A lone aspartate stands out in a site otherwise made of basic, small and nonpolar residues. It sits on a helix of our target, a protein from a Gemmatimonadota bacterium containing a class 1 helix-hairpin-helix DNA-binding motif. The binder is an antibody Fv. All structures and binding effects here are computed, not measured, and may be mistaken.

Target sequence: MQSSTTPRPNALRETARRAAQLARPLLPGERVDLDHADVSEITRLPRIGPALAQRIVAWRSEHGPFGTLARLDSVPGVGAKLLDAIRPFVVQP

Starting binder: VH: QVQLVESGGGVVQPGRSLRLSCAASGFTFSDSNMHWVRQAPGKGLEWVALIRSVSGLKYYSDSVKGRFTISRDNSKNTLYLQLKSLRPDDTAVYYCVGAFNDDLSDVLEHWGQGTLVTVSS VL: DIQMTQSPSSLSASIGDRVTITCRASRHIENLLNWYQHKPGRAPKLLIYEASNLQAGVPSRFSGSGSGTDFTFTISSLQPEDFATYYCQQEYSSRYAFGGGTKVDIK

Folding the sequences together gives this model.
């Protein structure tokens, strides 16, 4: 008995797989580099939605890299509890 | 229950210095961004200074930059404002304000009752 | 820096009136605008945060709307305890700014 469906093109399958990967919570060992990550990667962090992720990238574009996790608190909406929640999932400089 | 109690206000001559203090209780002080806001007689509210809770970065309005210094002592749950080179237009009620570290971390949610600084000859 | 232009600077109104106050930012600030009530001899009180969210314990006659640069604060039916000065304030920049205030007096 043969698989009867034509496989979707490799590019479309790869796009769908990446979208599914980016839509899920981070796994242990996965780390996000806040000084280089794009909006999609930053949105995967706990307590960070698309609007806050866009704000983080915009702040970085205007003021340069954060350098330390603590300096992320310069972005409106980022406080100590959010920083504690994301600390295990970010690259520490 | 949250309390912010300012002290250190008084009457001083132009060019002199004062240090304001704000004793905080009822919340985790070290997690809170802290501000000073003032109101001169007959005028509106003016934001003066901010110290961020985690980075410790300090920000000042142009009207006080270079003359005032915000600082905090988390072990004493106390916020400070050092006022140097005081001018008559620094005359105001000075409010200590806490921005608690939650979904509202940047919102000026809790205010003290203020301490009056009068700068006159 | 972000300039906040609040209008009107004062108004007179009767109990039961609908009161509308506007605030305009000199640049786009998302929804990061708050509204405060200030009465003489008292500390300012937060009413509305992030443009449209009612602070706990604040009566539902108070509301806010807007995003970007143009924001509106409304009291749907003015009560005797609502005579005060109202301020908008942006939290978008670490260098915070208040609007000039709107004094609401009895007509």
């Amino acid at each position: 008995m043969q698989s009867s469906t034509t496989p979707r093109p490799n590019a479309l399958r790869e796009t769908a797989r990446r979208a599914a990967q980016l839509a899920r919570p981070l796994l242990p060992g996965e780390r996000v580099d806040l000084d280089h990550a794009d909006v999609s990667e930053i949105t995967r962090l706990p307590r960070i939605g698309p609007a806050l992720a866009q704000r983080i990238v915009a702040w970085r574009s205007e003021h340069g890299p954060f350098g330390t996790l603590a300096r992320l608190d310069s972005v409106p909406g980022v406080g100590a509890k959010l920083l504690d929640a994301i600390r295990p999932f970010v690259v520490q400089p | 229950q949250v309390q912010l109690v300012e002290s250190g206000g008084g009457v001083v001559q132009p060019g002199r210095s004062l240090r304001l203090s704000c004793a905080a209780s009822g919340f985790t002080f070290s997690d809170s961004n802290m501000h000073w806001v003032r109101q001169a007689p007959g005028k509106g509210l003016e934001w003066v200074a901010l110290i961020r809770s985690v980075s410790g970065l300090k920000y000042y309005s142009d009207s006080v930059k270079g003359r005032f210094t915000i600082s905090r002592d988390n072990s004493k749950n106390t916020l400070y404002l050092q006022l140097k080179s005081l001018r008559p237009d620094d005359t105001a009620v000075y409010y200590c304000v806490g921005a608690f570290n939650d979904d509202l971390s940047d919102v000026l949610e809790h205010w003290g009752q203020g301490t009056l600084v009068t700068v006159s000859s | 820096d972000i300039q906040m232009t609040q209008s009107p600077s004062s108004l007179s109104a009767s109990i039961g009136d609908r009161v509308t106050i506007t605030c305009r930012a000199s640049r786009h600030i998302e929804n990061l605008l708050n509204w405060y009530q200030h009465k003489p001899g008292r500390a300012p009180k937060l009413l509305i945060y992030e443009a449209s969210n009612l602070q706990a314990g604040v009566p539902s006659r108070f509301s806010g709307s807007g995003s970007g640069t143009d924001f509106t604060f409304t009291i749907s039916s003015l009560q005797p305890e609502d005579f005060a000065t109202y301020y908008c304030q942006q939290e978008y920049s670490s260098r915070y700014a208040f609007g000039g205030g709107t004094k609401v007096d009895i007509k």

H: marks the heavy chain and L: the light chain, each numbered sequentially; target residues have no prefix. The aspartate is D73. Beside it, S74 leads into a loop from P76 to G79, followed by helical A80, K81 and L83. At the start, CDR-H2 faces D73, CDR-H3 reaches the loop and R47, and CDR-L1 meets R55 and P76. Each candidate is built from the running best and compared with it.

## Candidate 1: CDR-L3

Probably, L:E91->S leaves the binder holding the target more tightly, according to the model. Both side chains only graze P76, so contacts do not explain the gain. Perhaps serine avoids the cost of partly burying an unpaired charge. This becomes the running best.

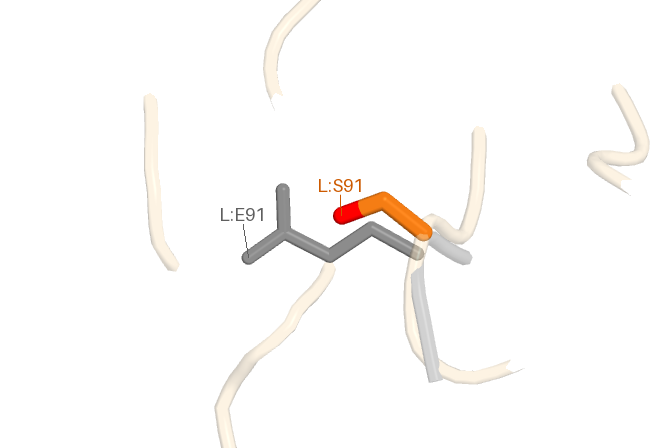
L:E91->S with no target residue near enough to draw; close-ups show old side chains in gray, new ones in orange and target residues in blue. Here and below, any dashes link polar atoms that lie close in one sampled model; the text counts only contacts that most of the models share.

## Candidate 2: CDR-L1

The predicted binding verdict on L:L32->M is that it worsens. Leucine lies against both R55 and P76, whereas methionine here keeps only P76. An arginine's hydrocarbon stem is a useful packing surface, and losing it may be the cost. Leucine stays.

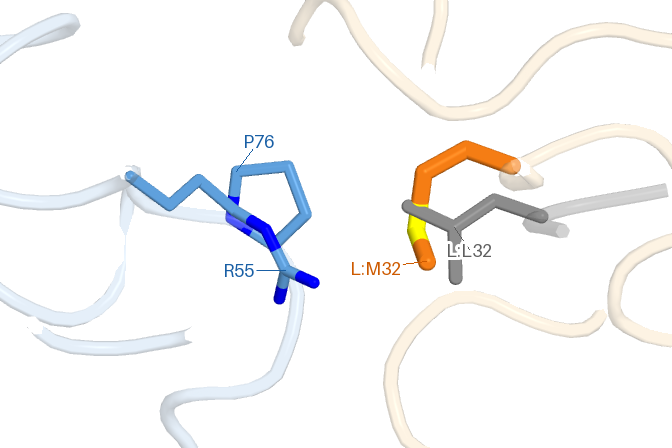
L:L32->M beside target R55 and P76.

## Candidate 3: CDR-H2

For H:R52->S, the model expects binding to fall sharply. Arginine hydrogen-bonds to the backbone of D73 and rests against D73 and S74. With serine, no reliable complex emerges, so new contacts cannot be read. Presumably it is too short to do the same work. We keep arginine.

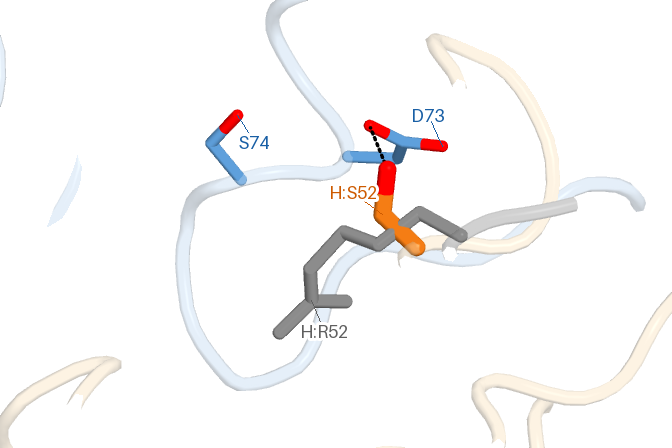
H:R52->S with target D73 and S74.

## Candidate 4: CDR-H3

Introduced into the binder, H:S105->P improves the predicted affinity. Serine merely brushes V78 and G79, while proline packs against G77, V78 and G79. Glycines leave the target's backbone exposed, which plausibly suits a compact, rigid ring. Elsewhere, H:D103 gains a salt bridge to R47 and H:D102 loses a hydrogen bond to the K81 backbone. This is the new running best.

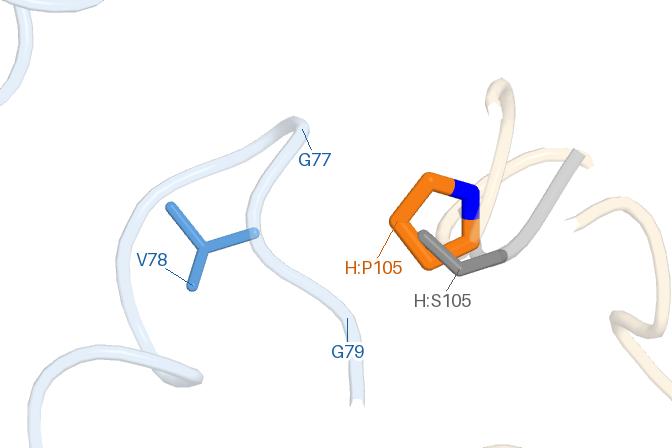
H:S105->P with target G77, V78 and G79.

## Candidate 5: CDR-H2 and CDR-L3

In the model, H:R52->K + H:L57->V + L:Y92->H probably leaves binding about as tight as before. Lysine preserves the backbone hydrogen bond and packing at D73, though not the packing on S74. H:V57 gives up faint contact with R71 and S74, L:H92 skims P76 as tyrosine does, and H:V54 stops packing on D73. Lysine seems an adequate stand-in, but the set is not kept.

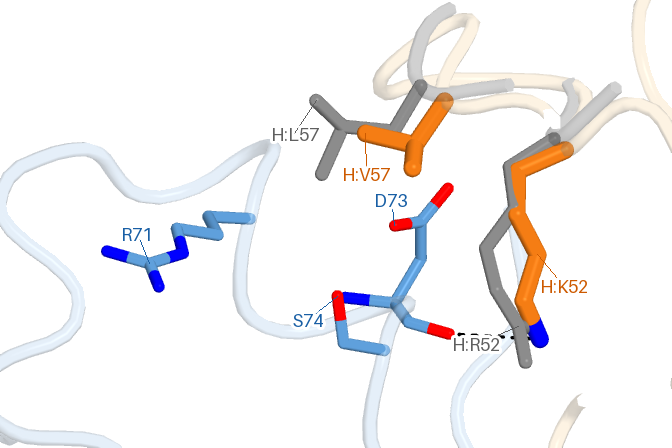
H:R52->K + H:L57->V near target R71, D73 and S74.

## Candidate 6: CDR-H2 and CDR-L3

For H:L57->I + L:Y92->P + L:S94->P, the computed verdict is worsened binding. The first two keep their marginal contacts, and L:P94 loses a light touch on S74. H:R52 gains a salt bridge to D73, while H:D31 loses one to K81. Two prolines might distort CDR-L3, but no single substitution can be blamed. All are discarded.

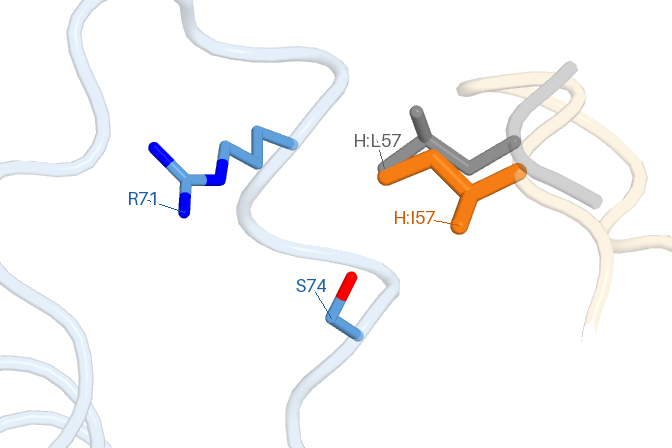
H:L57->I near target R71 and S74.

## Candidate 7: CDR-H3

For H:N101->D, the model expects binding to hold. Asparagine has no stable target contact, and aspartate only grazes A80 and K81. An acid near a lysine seems to earn little without actually pairing with it. The running best is unchanged.

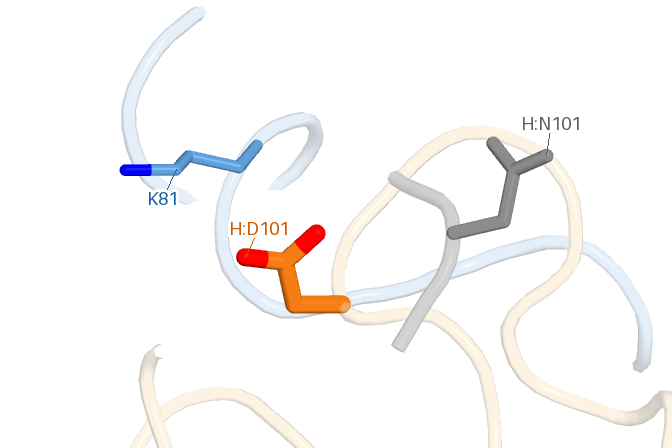
H:N101->D near target K81, with the old binder overlaid on the new pose.

## Candidate 8: CDR-H2

With H:R52->D introduced, the predicted affinity is severely compromised. Arginine's hold on D73 and S74 gives way to a complex the model cannot place with confidence. Aspartate is short, cannot donate the hydrogen bond and would probably repel D73. Arginine remains.

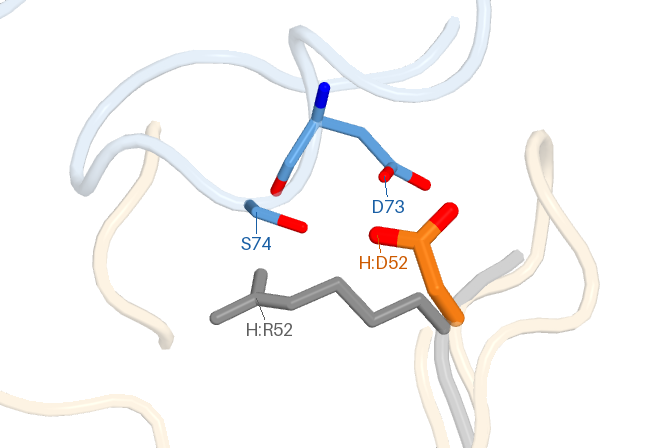
H:R52->D with target D73 and S74, the variant overlaid on the earlier pose.

## Candidate 9: CDR-H2 and CDR-L1

Probably, H:R52->S + H:Y59->L + L:R27->M leaves the binder far weaker in predicted binding. Beforehand, H:R52 engages D73, H:Y59 hydrogen-bonds to S74 and L:R27 barely reaches E62; afterwards there is no dependable pose. H:R52->S has this effect alone, so we learn little about its companions. None is kept.

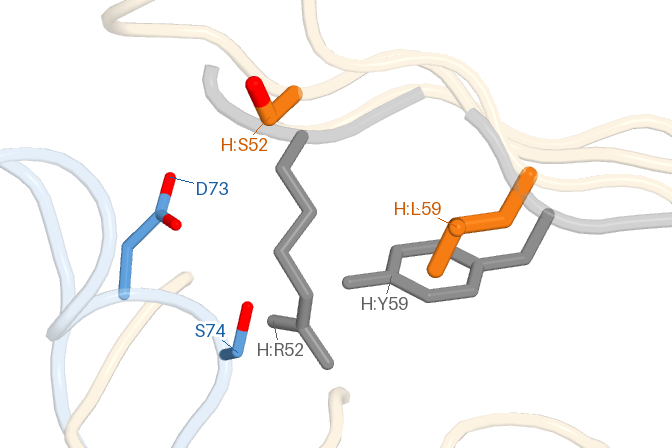
H:Y59->L + H:R52->S with target D73 and S74, the variant overlaid on the earlier pose.

## Candidate 10: CDR-L1

The modelled verdict on L:L32->E is much worse binding. Glutamate keeps leucine's packing on R55 and adds a salt bridge to it, but loses P76. The ion pair apparently cannot repay the lost nonpolar contact and the cost of stripping water from a charge. Leucine is retained.

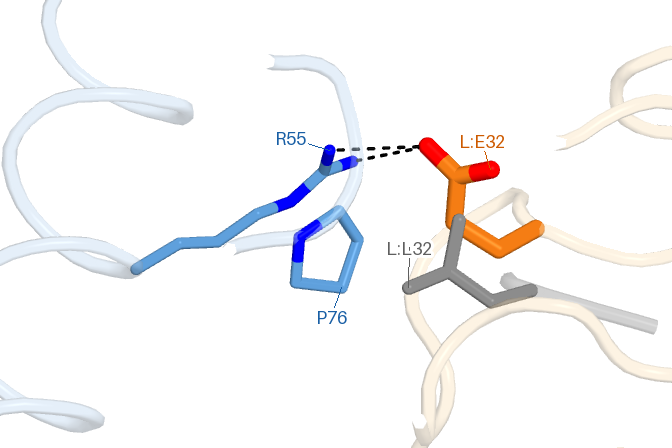
L:L32->E beside target R55 and P76.

## Candidate 11: CDR-H2, CDR-L1 and CDR-L3

For H:R52->K + L:L32->M + L:S94->N, the model expects binding to rise. Lysine keeps the hydrogen bond and packing at D73 but leaves S74. Methionine this time covers both R55 and P76, and asparagine replaces serine's faint touch with a hydrogen bond to the S74 backbone. H:V54 loses packing on D73, and H:S55 on A70.

The new bond is a tempting explanation, but it is never tested alone. Notice that L:L32->M is unfavorable by itself, so context matters. All three enter the running best.

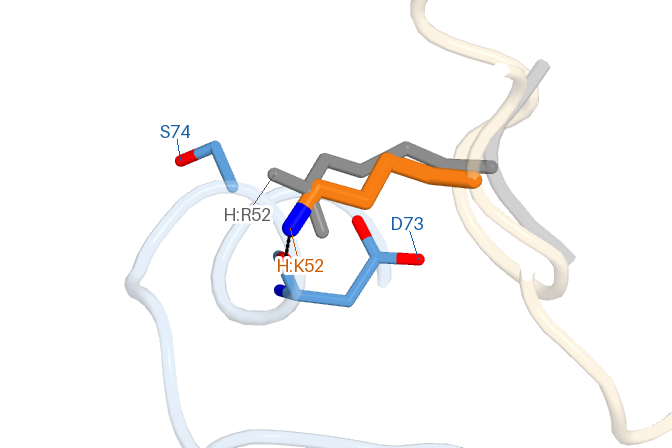
H:R52->K with target D73 and S74.

## Candidate 12: CDR-H3

Introducing H:D106->I compromises the predicted affinity. Aspartate packs on P76 and hydrogen-bonds to the G77 backbone. Isoleucine only rests against G77, and neighboring H:P105 loses V78. Exposed backbone probably needs a polar partner here, which hydrocarbon cannot provide. Aspartate stays.

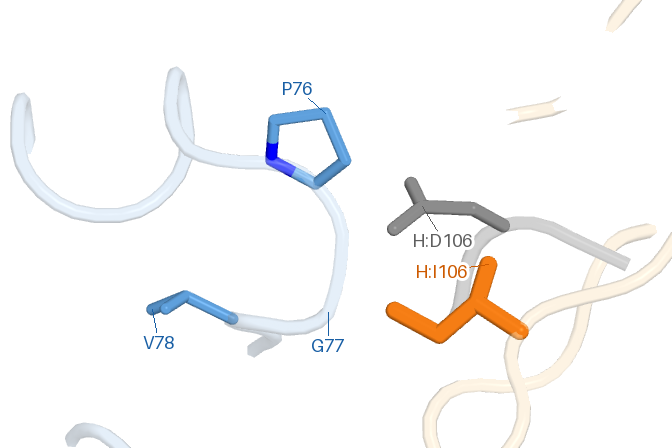
H:D106->I with target P76, G77 and V78.

## Candidate 13: CDR-H3

Probably, H:D103->N leaves the binder attached just as tightly in the model. In the current running best, aspartate hardly touches R47, whereas asparagine hydrogen-bonds to it. That bond may simply replace one to water. The substitution is not adopted.

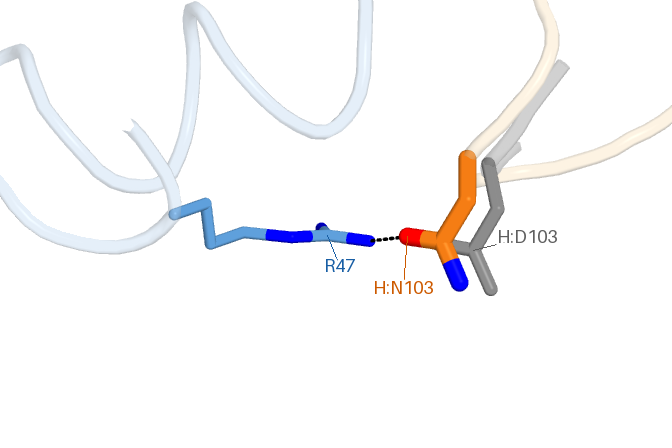
H:D103->N with target R47.

## Candidate 14: CDR-L1

The predicted verdict on L:E30->G is steady binding. Glutamate forms a salt bridge with R55, and glycine makes no lasting contact. The bridge therefore seems to contribute little, as is common for ion pairs exposed to solvent. The running best keeps glutamate.

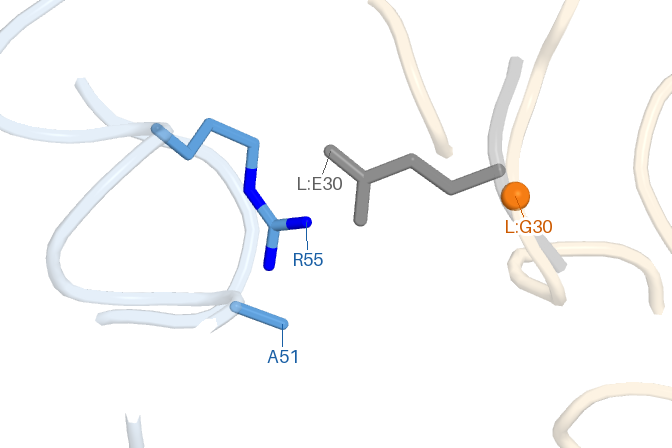
L:E30->G near target A51 and R55.

## Candidate 15: CDR-L3

For L:S91->F, the model expects binding to hold. Phenylalanine packs on P76, which serine only brushes, while the bridge from L:E30 to R55 disappears. Aromatic rings often suit proline, yet here the added contact brings no net gain. Serine stays.

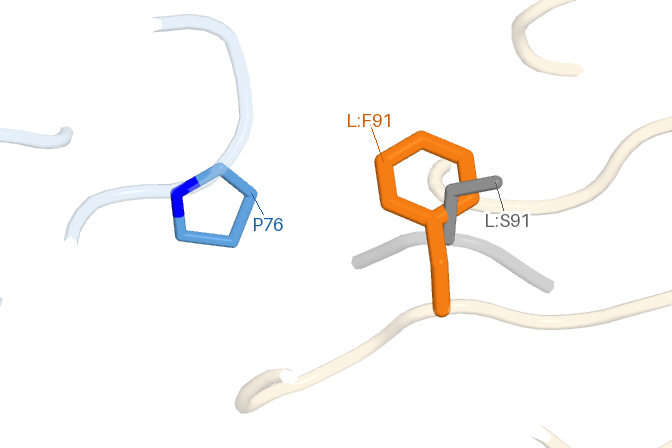
L:S91->F with target P76.

## Candidate 16: CDR-H2

Introduced into the binder, H:S55->N greatly lowers the predicted affinity. Serine hydrogen-bonds to D73 through both its backbone and its side chain. Asparagine keeps the backbone bond, but its side chain packs on D73 and bonds to S74 instead; H:V54 also regains packing on D73. More contacts do not compensate, which suggests that the small hydroxyl fits the carboxylate precisely. Serine is retained.

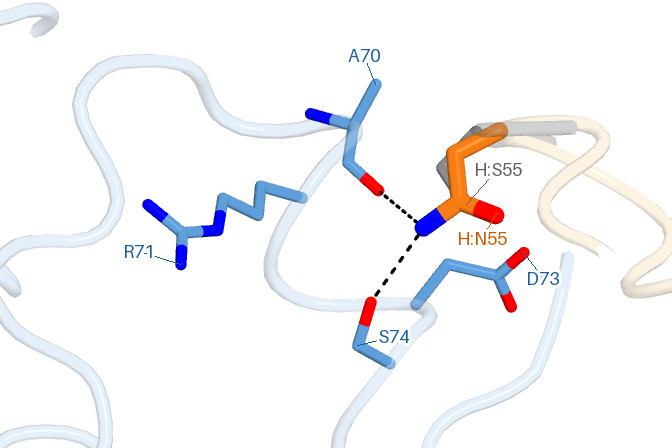
H:S55->N among target A70, R71, D73 and S74.

## Candidate 17: CDR-H1, CDR-H3 and CDR-L1

Probably, H:D31->V + H:P105->I + L:M32->Q loosens the binder's modelled grip. H:V31 keeps A80 but cannot form the salt bridge to K81. H:I105 loses proline's packing along G77 to G79, and L:Q32 leaves P76 and barely meets R55. Any of these losses could contribute, and the set is dropped.

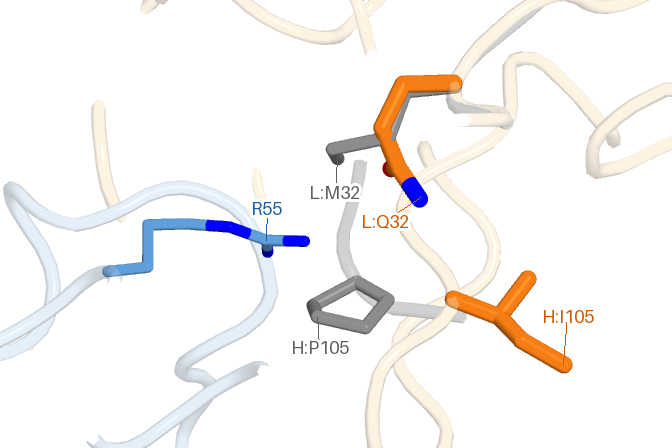
H:P105->I + L:M32->Q with target R55, the old binder overlaid on the new pose.

## Candidate 18: CDR-H1, CDR-H2 and CDR-L3

For H:D31->E + H:Y59->F + L:S91->R, the computed verdict is worsened binding. H:E31 keeps A80 and the K81 bridge and adds packing on K81, but comes close to the like charge of D84. H:F59 loses what is by now a faint contact with S74, and L:R91 only skims P76 and G77. Repulsion or an unpaired charge may be responsible, though the effects cannot be separated. The running best stands.

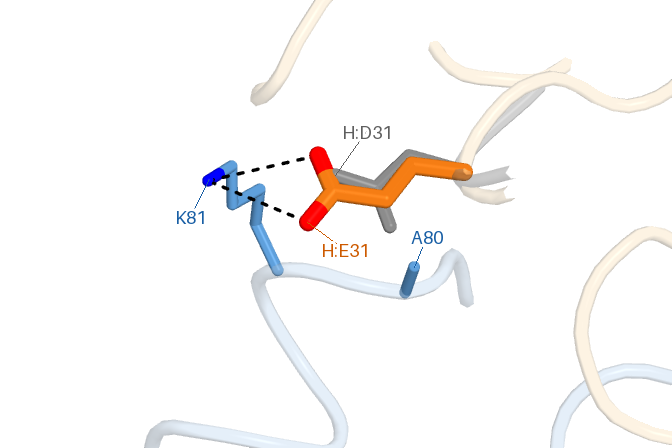
H:D31->E with target A80 and K81.

## What the target asks of a binder

The overall best is candidate 11, carrying H:R52->K + H:S105->P + L:L32->M + L:E91->S + L:S94->N. Its interface is confidently modelled, and it is predicted to bind far better than the starting design.

Final binder: VH: QVQLVESGGGVVQPGRSLRLSCAASGFTFSDSNMHWVRQAPGKGLEWVALIKSVSGLKYYSDSVKGRFTISRDNSKNTLYLQLKSLRPDDTAVYYCVGAFNDDLPDVLEHWGQGTLVTVSS VL: DIQMTQSPSSLSASIGDRVTITCRASRHIENMLNWYQHKPGRAPKLLIYEASNLQAGVPSRFSGSGSGTDFTFTISSLQPEDFATYYCQQSYSNRYAFGGGTKVDIK

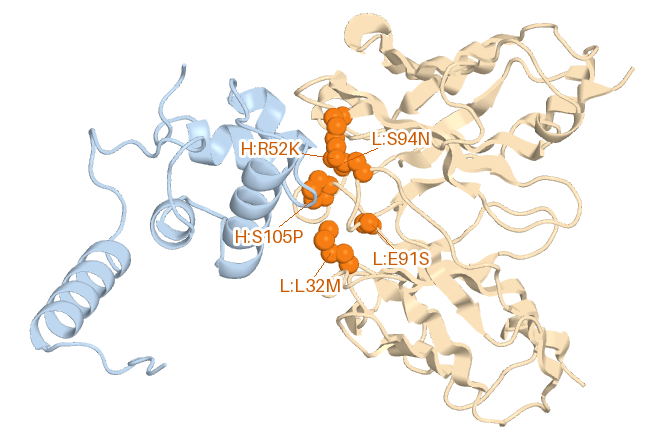
The whole final complex, with the target in pale blue, the binder in pale orange and side chains that differ from the start as orange spheres.

Around D73, the predictions favor a long, positive hydrogen-bond donor at H:52, either arginine or lysine, and a small hydroxyl at H:55. Between them, H:V54 bonds to D73 through its backbone and covers A70, A80 and L83, though it is never varied. Along the target's loop, they favor proline at H:105 and aspartate at H:106 to meet the exposed backbone. At L:32 they favor a nonpolar side chain spanning R55 and P76, and at L:91 an uncharged one. L:N94 at S74 and H:D31 at K81 look useful, but the evidence comes only from combined substitutions.

The predictions argue against short or acidic residues at H:52, asparagine at H:55, isoleucine at H:106 and glutamate at L:32. Although the site is rich in basic residues, changing the charge at L:30, H:101 or H:103 makes little computed difference. Close packing and well-placed hydrogen bonds around D73 and the adjoining loop appear to matter more than extra acids.